Scientist: The target is a DUF2000 domain-containing protein from Shewanella, possibly just one domain of it, and the site is mostly helical. The binder is a 93-residue minibinder.

Target: MKYFAIINKKADIIHQLNALAHMSLGLGHQLSDESSHFHDYIDGSGGIHPNISMYPFIIYSSKNSNQIKRIKAELIALECRHTNFLHTMLEGGHEEQVKQTREIDSENLEYIGLCGRSNDESVLALLKKLSLYR

Starting binder: SMTLEEISEKAKELVNAAKLAIELMKNADHAESGDEDGDIAERVLREMDELLEKNGKDLSKEDVKEVKKEMKKLKKNLKEYKKALKKWKKANS

Modelled complex:
Amino acid sequence: MKYFAIINKKADIIHQLNALAHMSLGLGHQLSDESSHFHDYIDGSGGIHPNISMYPFIIYSSKNSNQIKRIKAELIALECRHTNFLHTMLEGGHEEQVKQTREIDSENLEYIGLCGRSNDESVLALLKKLSLYR
Amino acid sequence: SMTLEEISEKAKELVNAAKLAIELMKNADHAESGDEDGDIAERVLREMDELLEKNGKDLSKEDVKEVKKEMKKLKKNLKEYKKALKKWKKANS
């Protein structure tokens, strides 16, 4: 089992980080029915460090929004639960972001990122076609 | 085995996948995407066919109508895409 994210390299670096953070939280909420894999870490002095997932989290890059759209279409067909982050989600408050997203046609939406979790071999093979984030 | 709710959700998700595949094919740069967008469209079509074959009786009439409607659109756009790609390959061979 691994978590994965795909980040649009055309976006500004601060927007990429914002997208990754929000998507990871949203995915964790969406998948909360399968969240028993979180564990605390204990250091050499017995200090407790709050839990993170035991699964690897691999970050991939995309060159543009269309590459993320292609992955999304495939993940839907493969029944892989996921979330994505759009350019309309970068600025303003929540209500403004909802309004802006509703007012923009799908073809004018820019995908900043997508993330999911899977152990499906078809999903893993799809991810292997992508470059690791650098 | 899937519940009726899960089958209905899958139908809605495949309708969305069909809409994405249509958008990709309409906006394709053939030098960049090649056969990829067509292959995605064919995969989505196969999943929609499979849903209707396996779970068609478990879907509402409204869901079946929407799936069939989007399948028709996807098939039409796929035919147009393959024609355009063939012409592009001939001109750039």

Colleague: The binder's first two helices face the target's stretch from Asn66 to Glu79. Every structure and binding effect here is computed, so however plausible, none is a measurement.

Scientist: Each candidate puts a mutation into the parent sequence, the best design so far. After L14N, is binding up, down or flat?

Colleague: Flat in the prediction, so the parent stays. Leu14, in the binder's first helix, only grazes the target's Ile76. The asparagine variant has no reliable placement, so the tie says little.

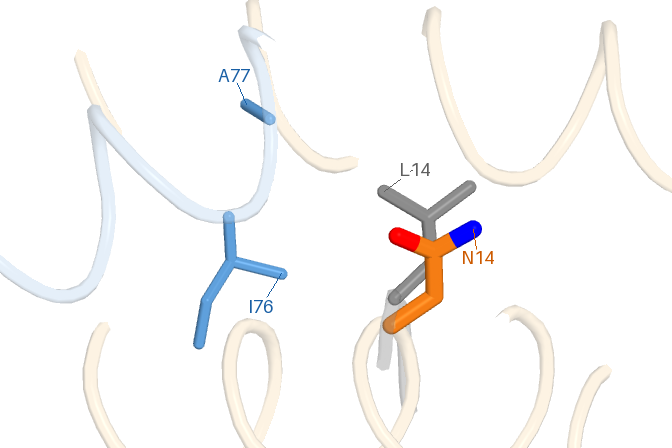
L14N near target Ile76 and Ala77, with the old side chain gray, the new one orange and target residues blue. In every panel, a dashed line is a polar contact in that particular model; only those that persist from model to model count as bonds in the text.

Scientist: Is the D37F variant a poorer binder than the parent?

Colleague: Yes, predicted poorer. Asp37, in the binder's second helix, forms a salt bridge with the target's Arg70. Phenylalanine cannot supply that charge, though its own position is uncertain.

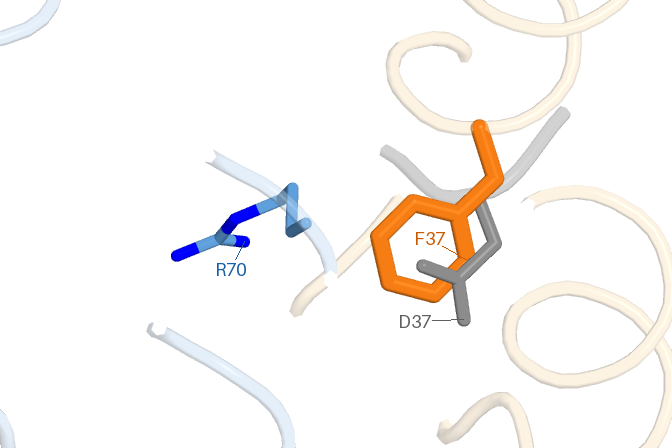
D37F beside target Arg70.

Scientist: Does E13Q increase binding, decrease it or leave it unchanged?

Colleague: It decreases predicted binding. The binder's first-helix Glu13 just brushes the target's Ile76. Glutamine removes a charge, but with no dependable pose, the contacts don't explain the loss.

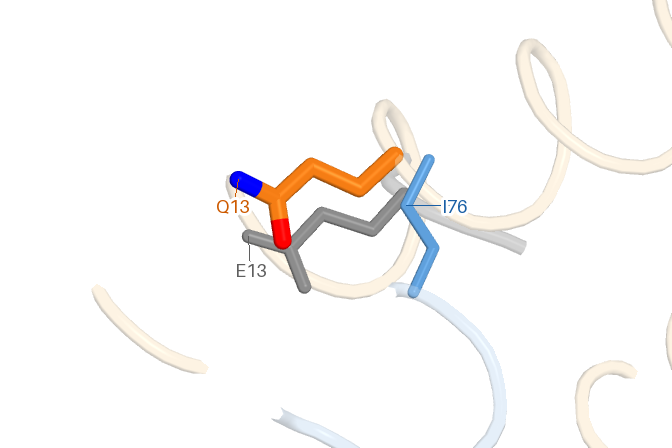
E13Q beside target Ile76.

Scientist: Is D37Y bad news?

Colleague: Yes, modelled binding suffers, and the placement is unreliable. Tyrosine's hydroxyl cannot replace a negative charge. Both aromatic substitutions give up the salt bridge to the target's Arg70, a plausible shared cause.

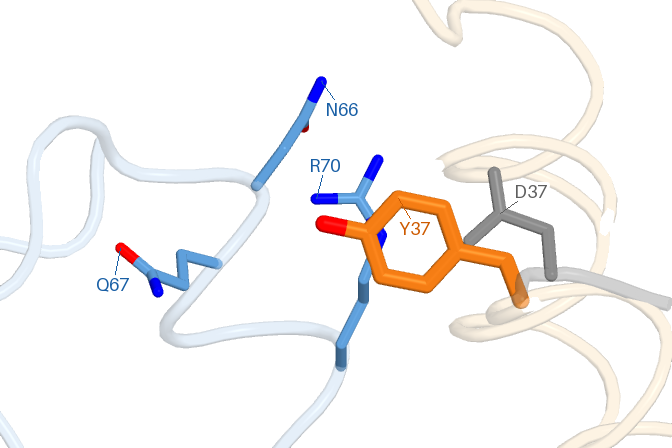
D37Y laid onto the earlier design's pose, with target Asn66, Gln67 and Arg70.

Scientist: Which way does L20G move binding?

Colleague: Down, as computed. The binder's Leu20 rests against the target's Lys72, whose long stem offers a greasy surface. Glycine removes that side chain and may loosen the first helix, though the variant's pose is unresolved.

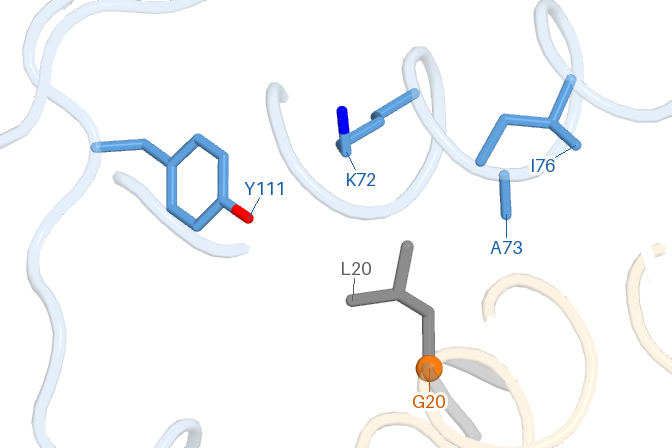
L20G laid onto the earlier design's pose, with target Lys72, Ala73, Ile76 and Tyr111.

Scientist: Does I40Q make a poorer binder?

Colleague: Yes, a poorer one by prediction. Ile40, on the binder's second helix, lies against the target's Arg70 and Glu74. Flexible, polar glutamine may cover their stems less well, but it cannot be placed with confidence.

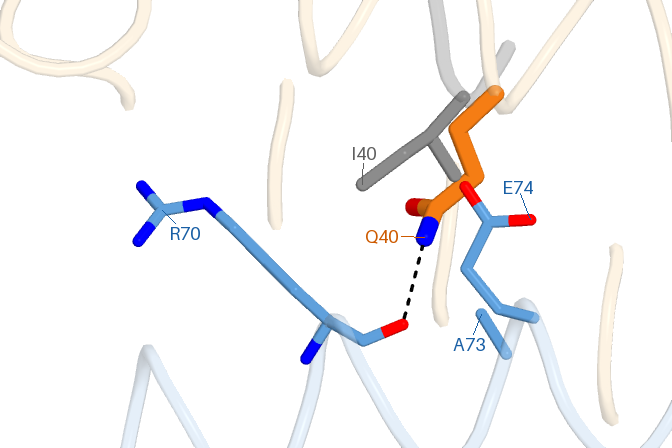
I40Q with target Arg70, Ala73 and Glu74.

Scientist: How would you classify the effect of E23N?

Colleague: A large predicted increase, and this becomes the parent. The binder's first-helix Glu23 touches the target's Lys69 and Glu107, forming a salt bridge with the lysine. Asn23 hydrogen-bonds to Lys69 instead and still meets Glu107. A neutral amide probably suits this mixed-charge spot because it engages the lysine without repelling the glutamate.

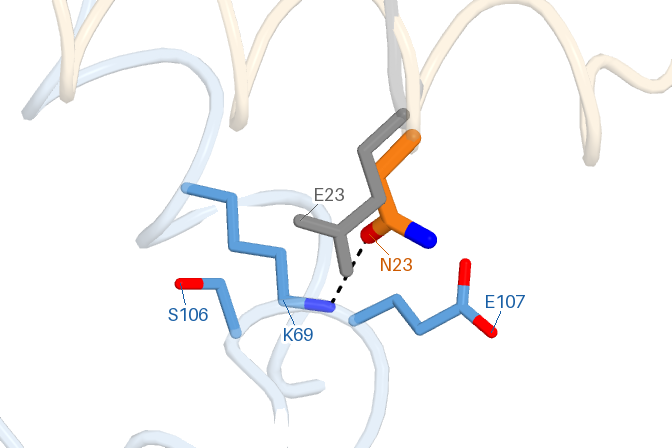
E23N with target Lys69, Ser106 and Glu107.

Scientist: Does A17W spell trouble?

Colleague: Yes, computed binding falls sharply. The binder's Ala17 sits against the target's Ile76, midway along the first helix's contact face. Tryptophan may simply be too big there, though no trustworthy pose shows a clash.

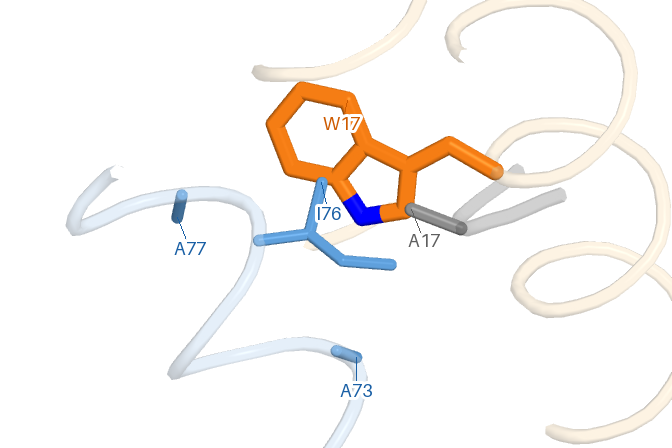
A17W with target Ala73, Ile76 and Ala77.

Scientist: Up, down or flat for K10R?

Colleague: Up in the prediction, so it is carried forward. Lys10, early in the binder's first helix, makes a salt bridge with the target's Glu79. Arg10 stays against Glu79 and hydrogen-bonds to the backbone of Ile76, where its broad guanidinium group probably helps. The binder's Glu36 also gains a salt bridge to the target's Arg70.

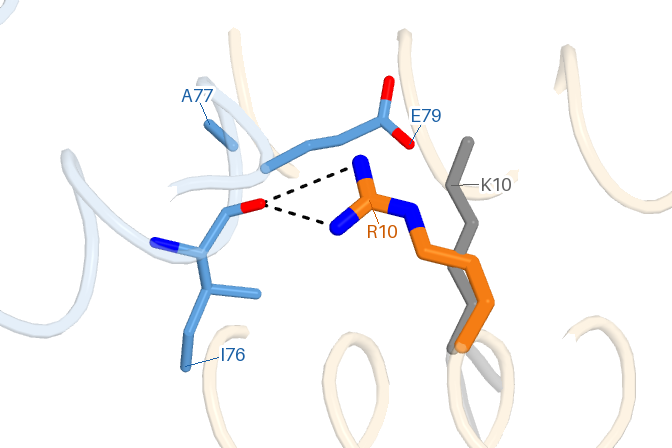
K10R with target Ile76, Ala77 and Glu79.

Scientist: Is N16F a weaker binder than that parent?

Colleague: No, it is predicted to be stronger, and we keep it. The binder's Asn16 has no lasting contact with the target. Phe16 reaches from the first helix to the target's Lys72, likely burying more of that lysine's hydrocarbon stem.

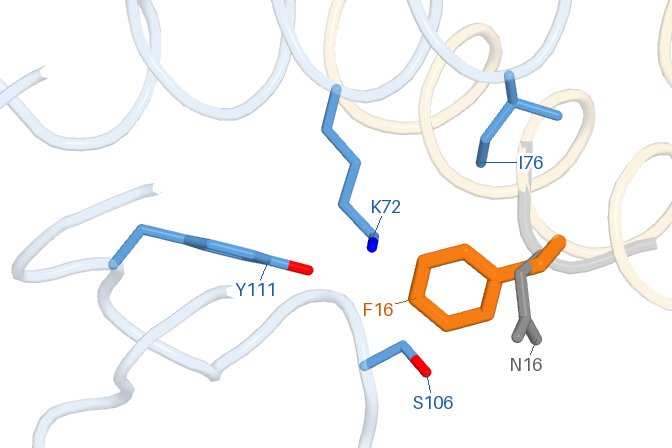
N16F with target Lys72, Ile76, Ser106 and Tyr111.

Scientist: With L14I, is binding increased, decreased or unchanged?

Colleague: Decreased, in the model. Either residue only skims the target's Ile76, and the binder's Phe16 even gains contact with the target's Ser106. The contacts don't account for the drop.

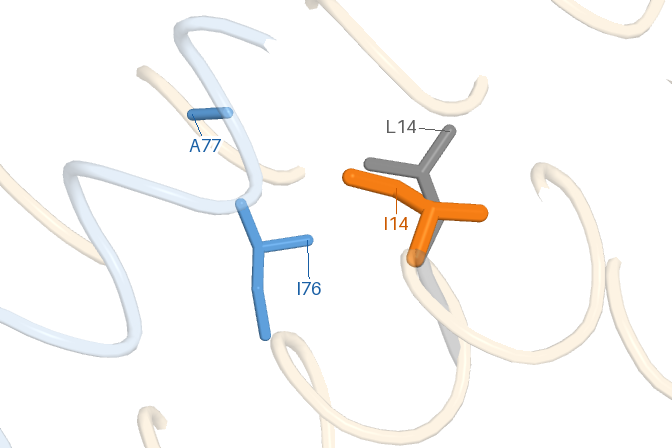
L14I with target Ile76 and Ala77.

Scientist: Is I40L bad for binding?

Colleague: Yes, it is expected to suffer. Leu40 retains the target's Arg70 and Glu74, and both it and the binder's Ala17 gain the target's Ala73. However, the binder's Leu20 loses the target's Lys69. Since glutamine also does worse, isoleucine's particular shape may matter.

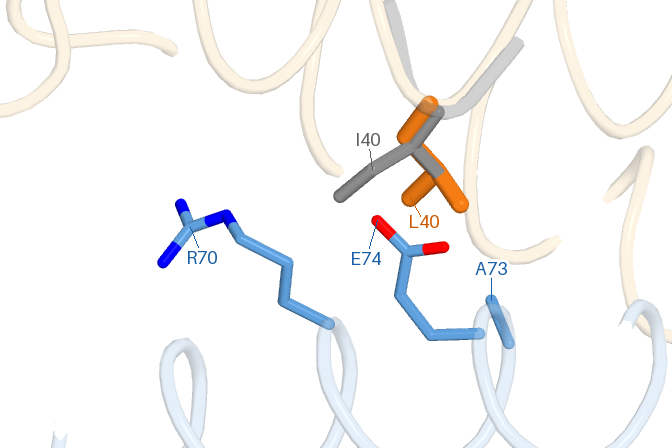
I40L with target Arg70, Ala73 and Glu74.

Scientist: On the current parent, does A17W send binding up, down or nowhere?

Colleague: Far down, by prediction. Alanine's close contact with the target's Ile76 again gives way to an uncertain pose. Adding Arg10 and Phe16 to the binder does not appear to make room for the large ring.

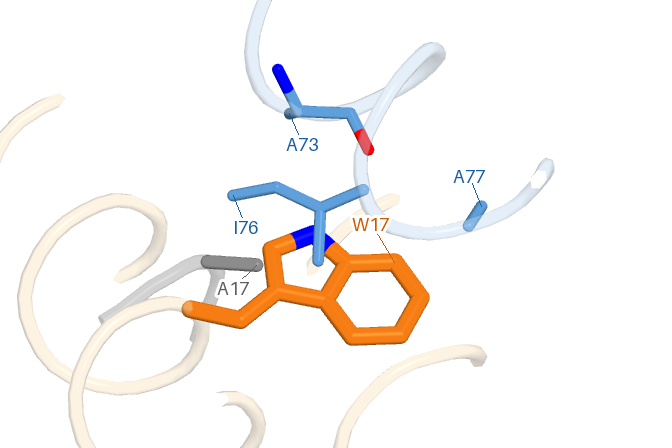
A17W with target Ala73, Ile76 and Ala77.

Scientist: Is E36W poorer than the parent?

Colleague: No, it is a better binder as modelled, and becomes the parent. The binder's second-helix Glu36 has a salt bridge to the target's Arg70 but sits near the like-charged Glu74. Trp36 lies against Arg70, Ile71 and Lys129 and hydrogen-bonds to Glu74. Wider contact and relief from repulsion probably outweigh the lost bridge.

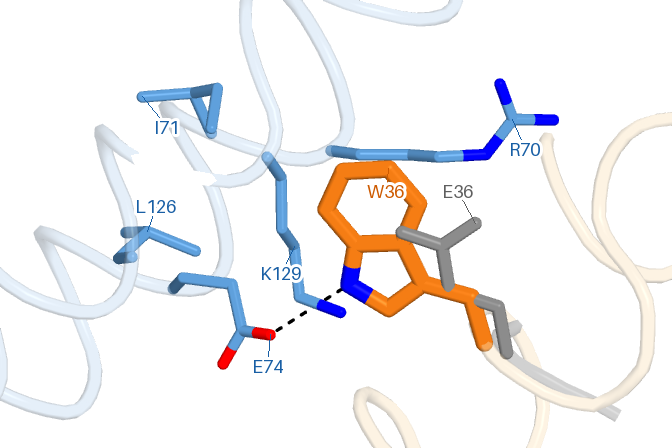
E36W with target Arg70, Ile71, Glu74, Leu126 and Lys129.

Scientist: How do you classify L14I with Trp36 in place?

Colleague: A large decrease in predicted binding. Contact with the target's Ile76 stays marginal, but the binder's Arg10 loses a hydrogen bond to the backbone of the target's Ala77. Isoleucine branches close to the backbone and might disturb the helix, though that is conjecture.

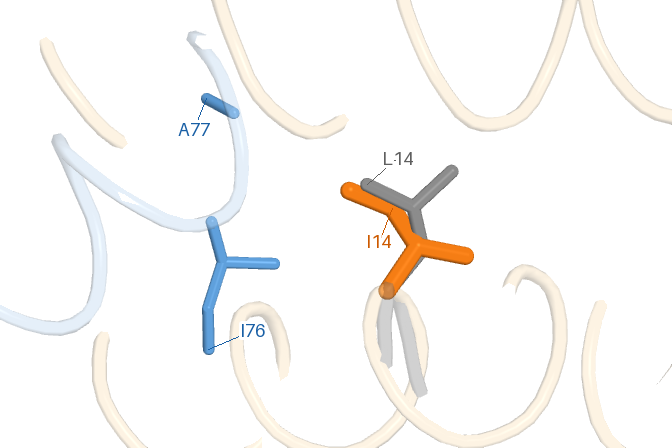
L14I with target Ile76 and Ala77.

Scientist: Is L24T unwelcome news?

Colleague: Yes, computed binding suffers badly. The binder's first-helix Leu24 nestles against the target's Asn66, Lys69 and Arg70. Thr24 keeps those neighbours and adds a backbone hydrogen bond to Asn66, and the second helix gains contacts too. The contacts alone don't explain the loss, but smaller, polar threonine may fill the space poorly.

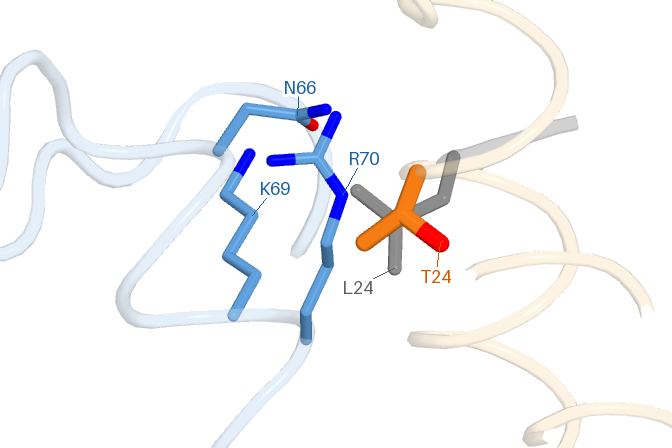
L24T with target Asn66, Lys69 and Arg70.

Scientist: And is binding up, down or flat after A17M?

Colleague: Steeply down in the prediction. Met17 keeps the target's Ile76 and adds Ala73. Despite gains elsewhere, the binder's Arg10 loses its hydrogen bonds to the Ile76 and Ala77 backbone and its close contact with Glu79. As with tryptophan, extra bulk probably keeps the helix from seating properly.

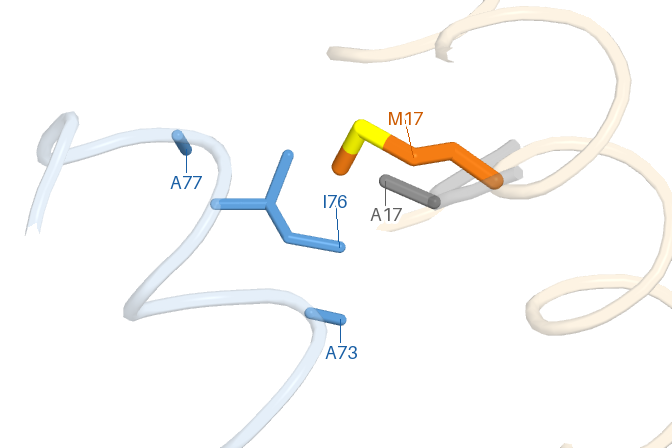
A17M with target Ala73, Ile76 and Ala77.

Scientist: Which design comes out best overall?

Colleague: The one carrying K10R/N16F/E23N/E36W. It is predicted to bind far better than the start, with a confidently modelled interface.

Its sequence is: SMTLEEISERAKELVFAAKLAINLMKNADHAESGDWDGDIAERVLREMDELLEKNGKDLSKEDVKEVKKEMKKLKKNLKEYKKALKKWKKANS

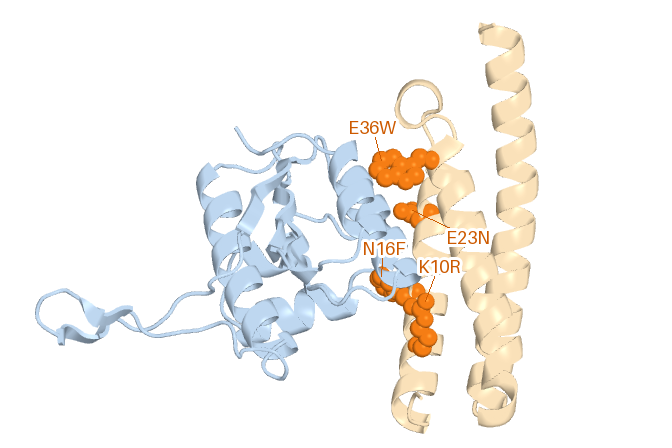
The whole final complex, with the target pale blue, the binder pale orange and side chains that differ from the start as orange spheres.

Scientist: So what does this target want from a binder?

Colleague: The predictions favor hydrophobic cover for the stems of its charged residues, with well-placed polar partners for their tips. On the binder's first helix, that means Phe16 and Leu20 against the target's Lys72, Leu24 by Asn66, Lys69 and Arg70, and neutral Asn23 by Lys69 and Glu107. Arg10 engages the target's Glu79 and nearby backbone, while small Ala17 fits against Ile76.

On the second helix, they favor Trp36 and Ile40 across the target's Arg70 and Glu74, and acidic Asp37 paired with Arg70. The binder's Arg43 also bridges to Glu74 and its Glu47 touches Ala77, but neither is varied here.

They argue against bulk at binder position 17, glycine at 20, threonine at 24, aromatics at 37, leucine or glutamine at 40, and even the mild-looking E13Q and L14I. Extra contacts can accompany weaker predicted binding, so weigh each against what it displaces.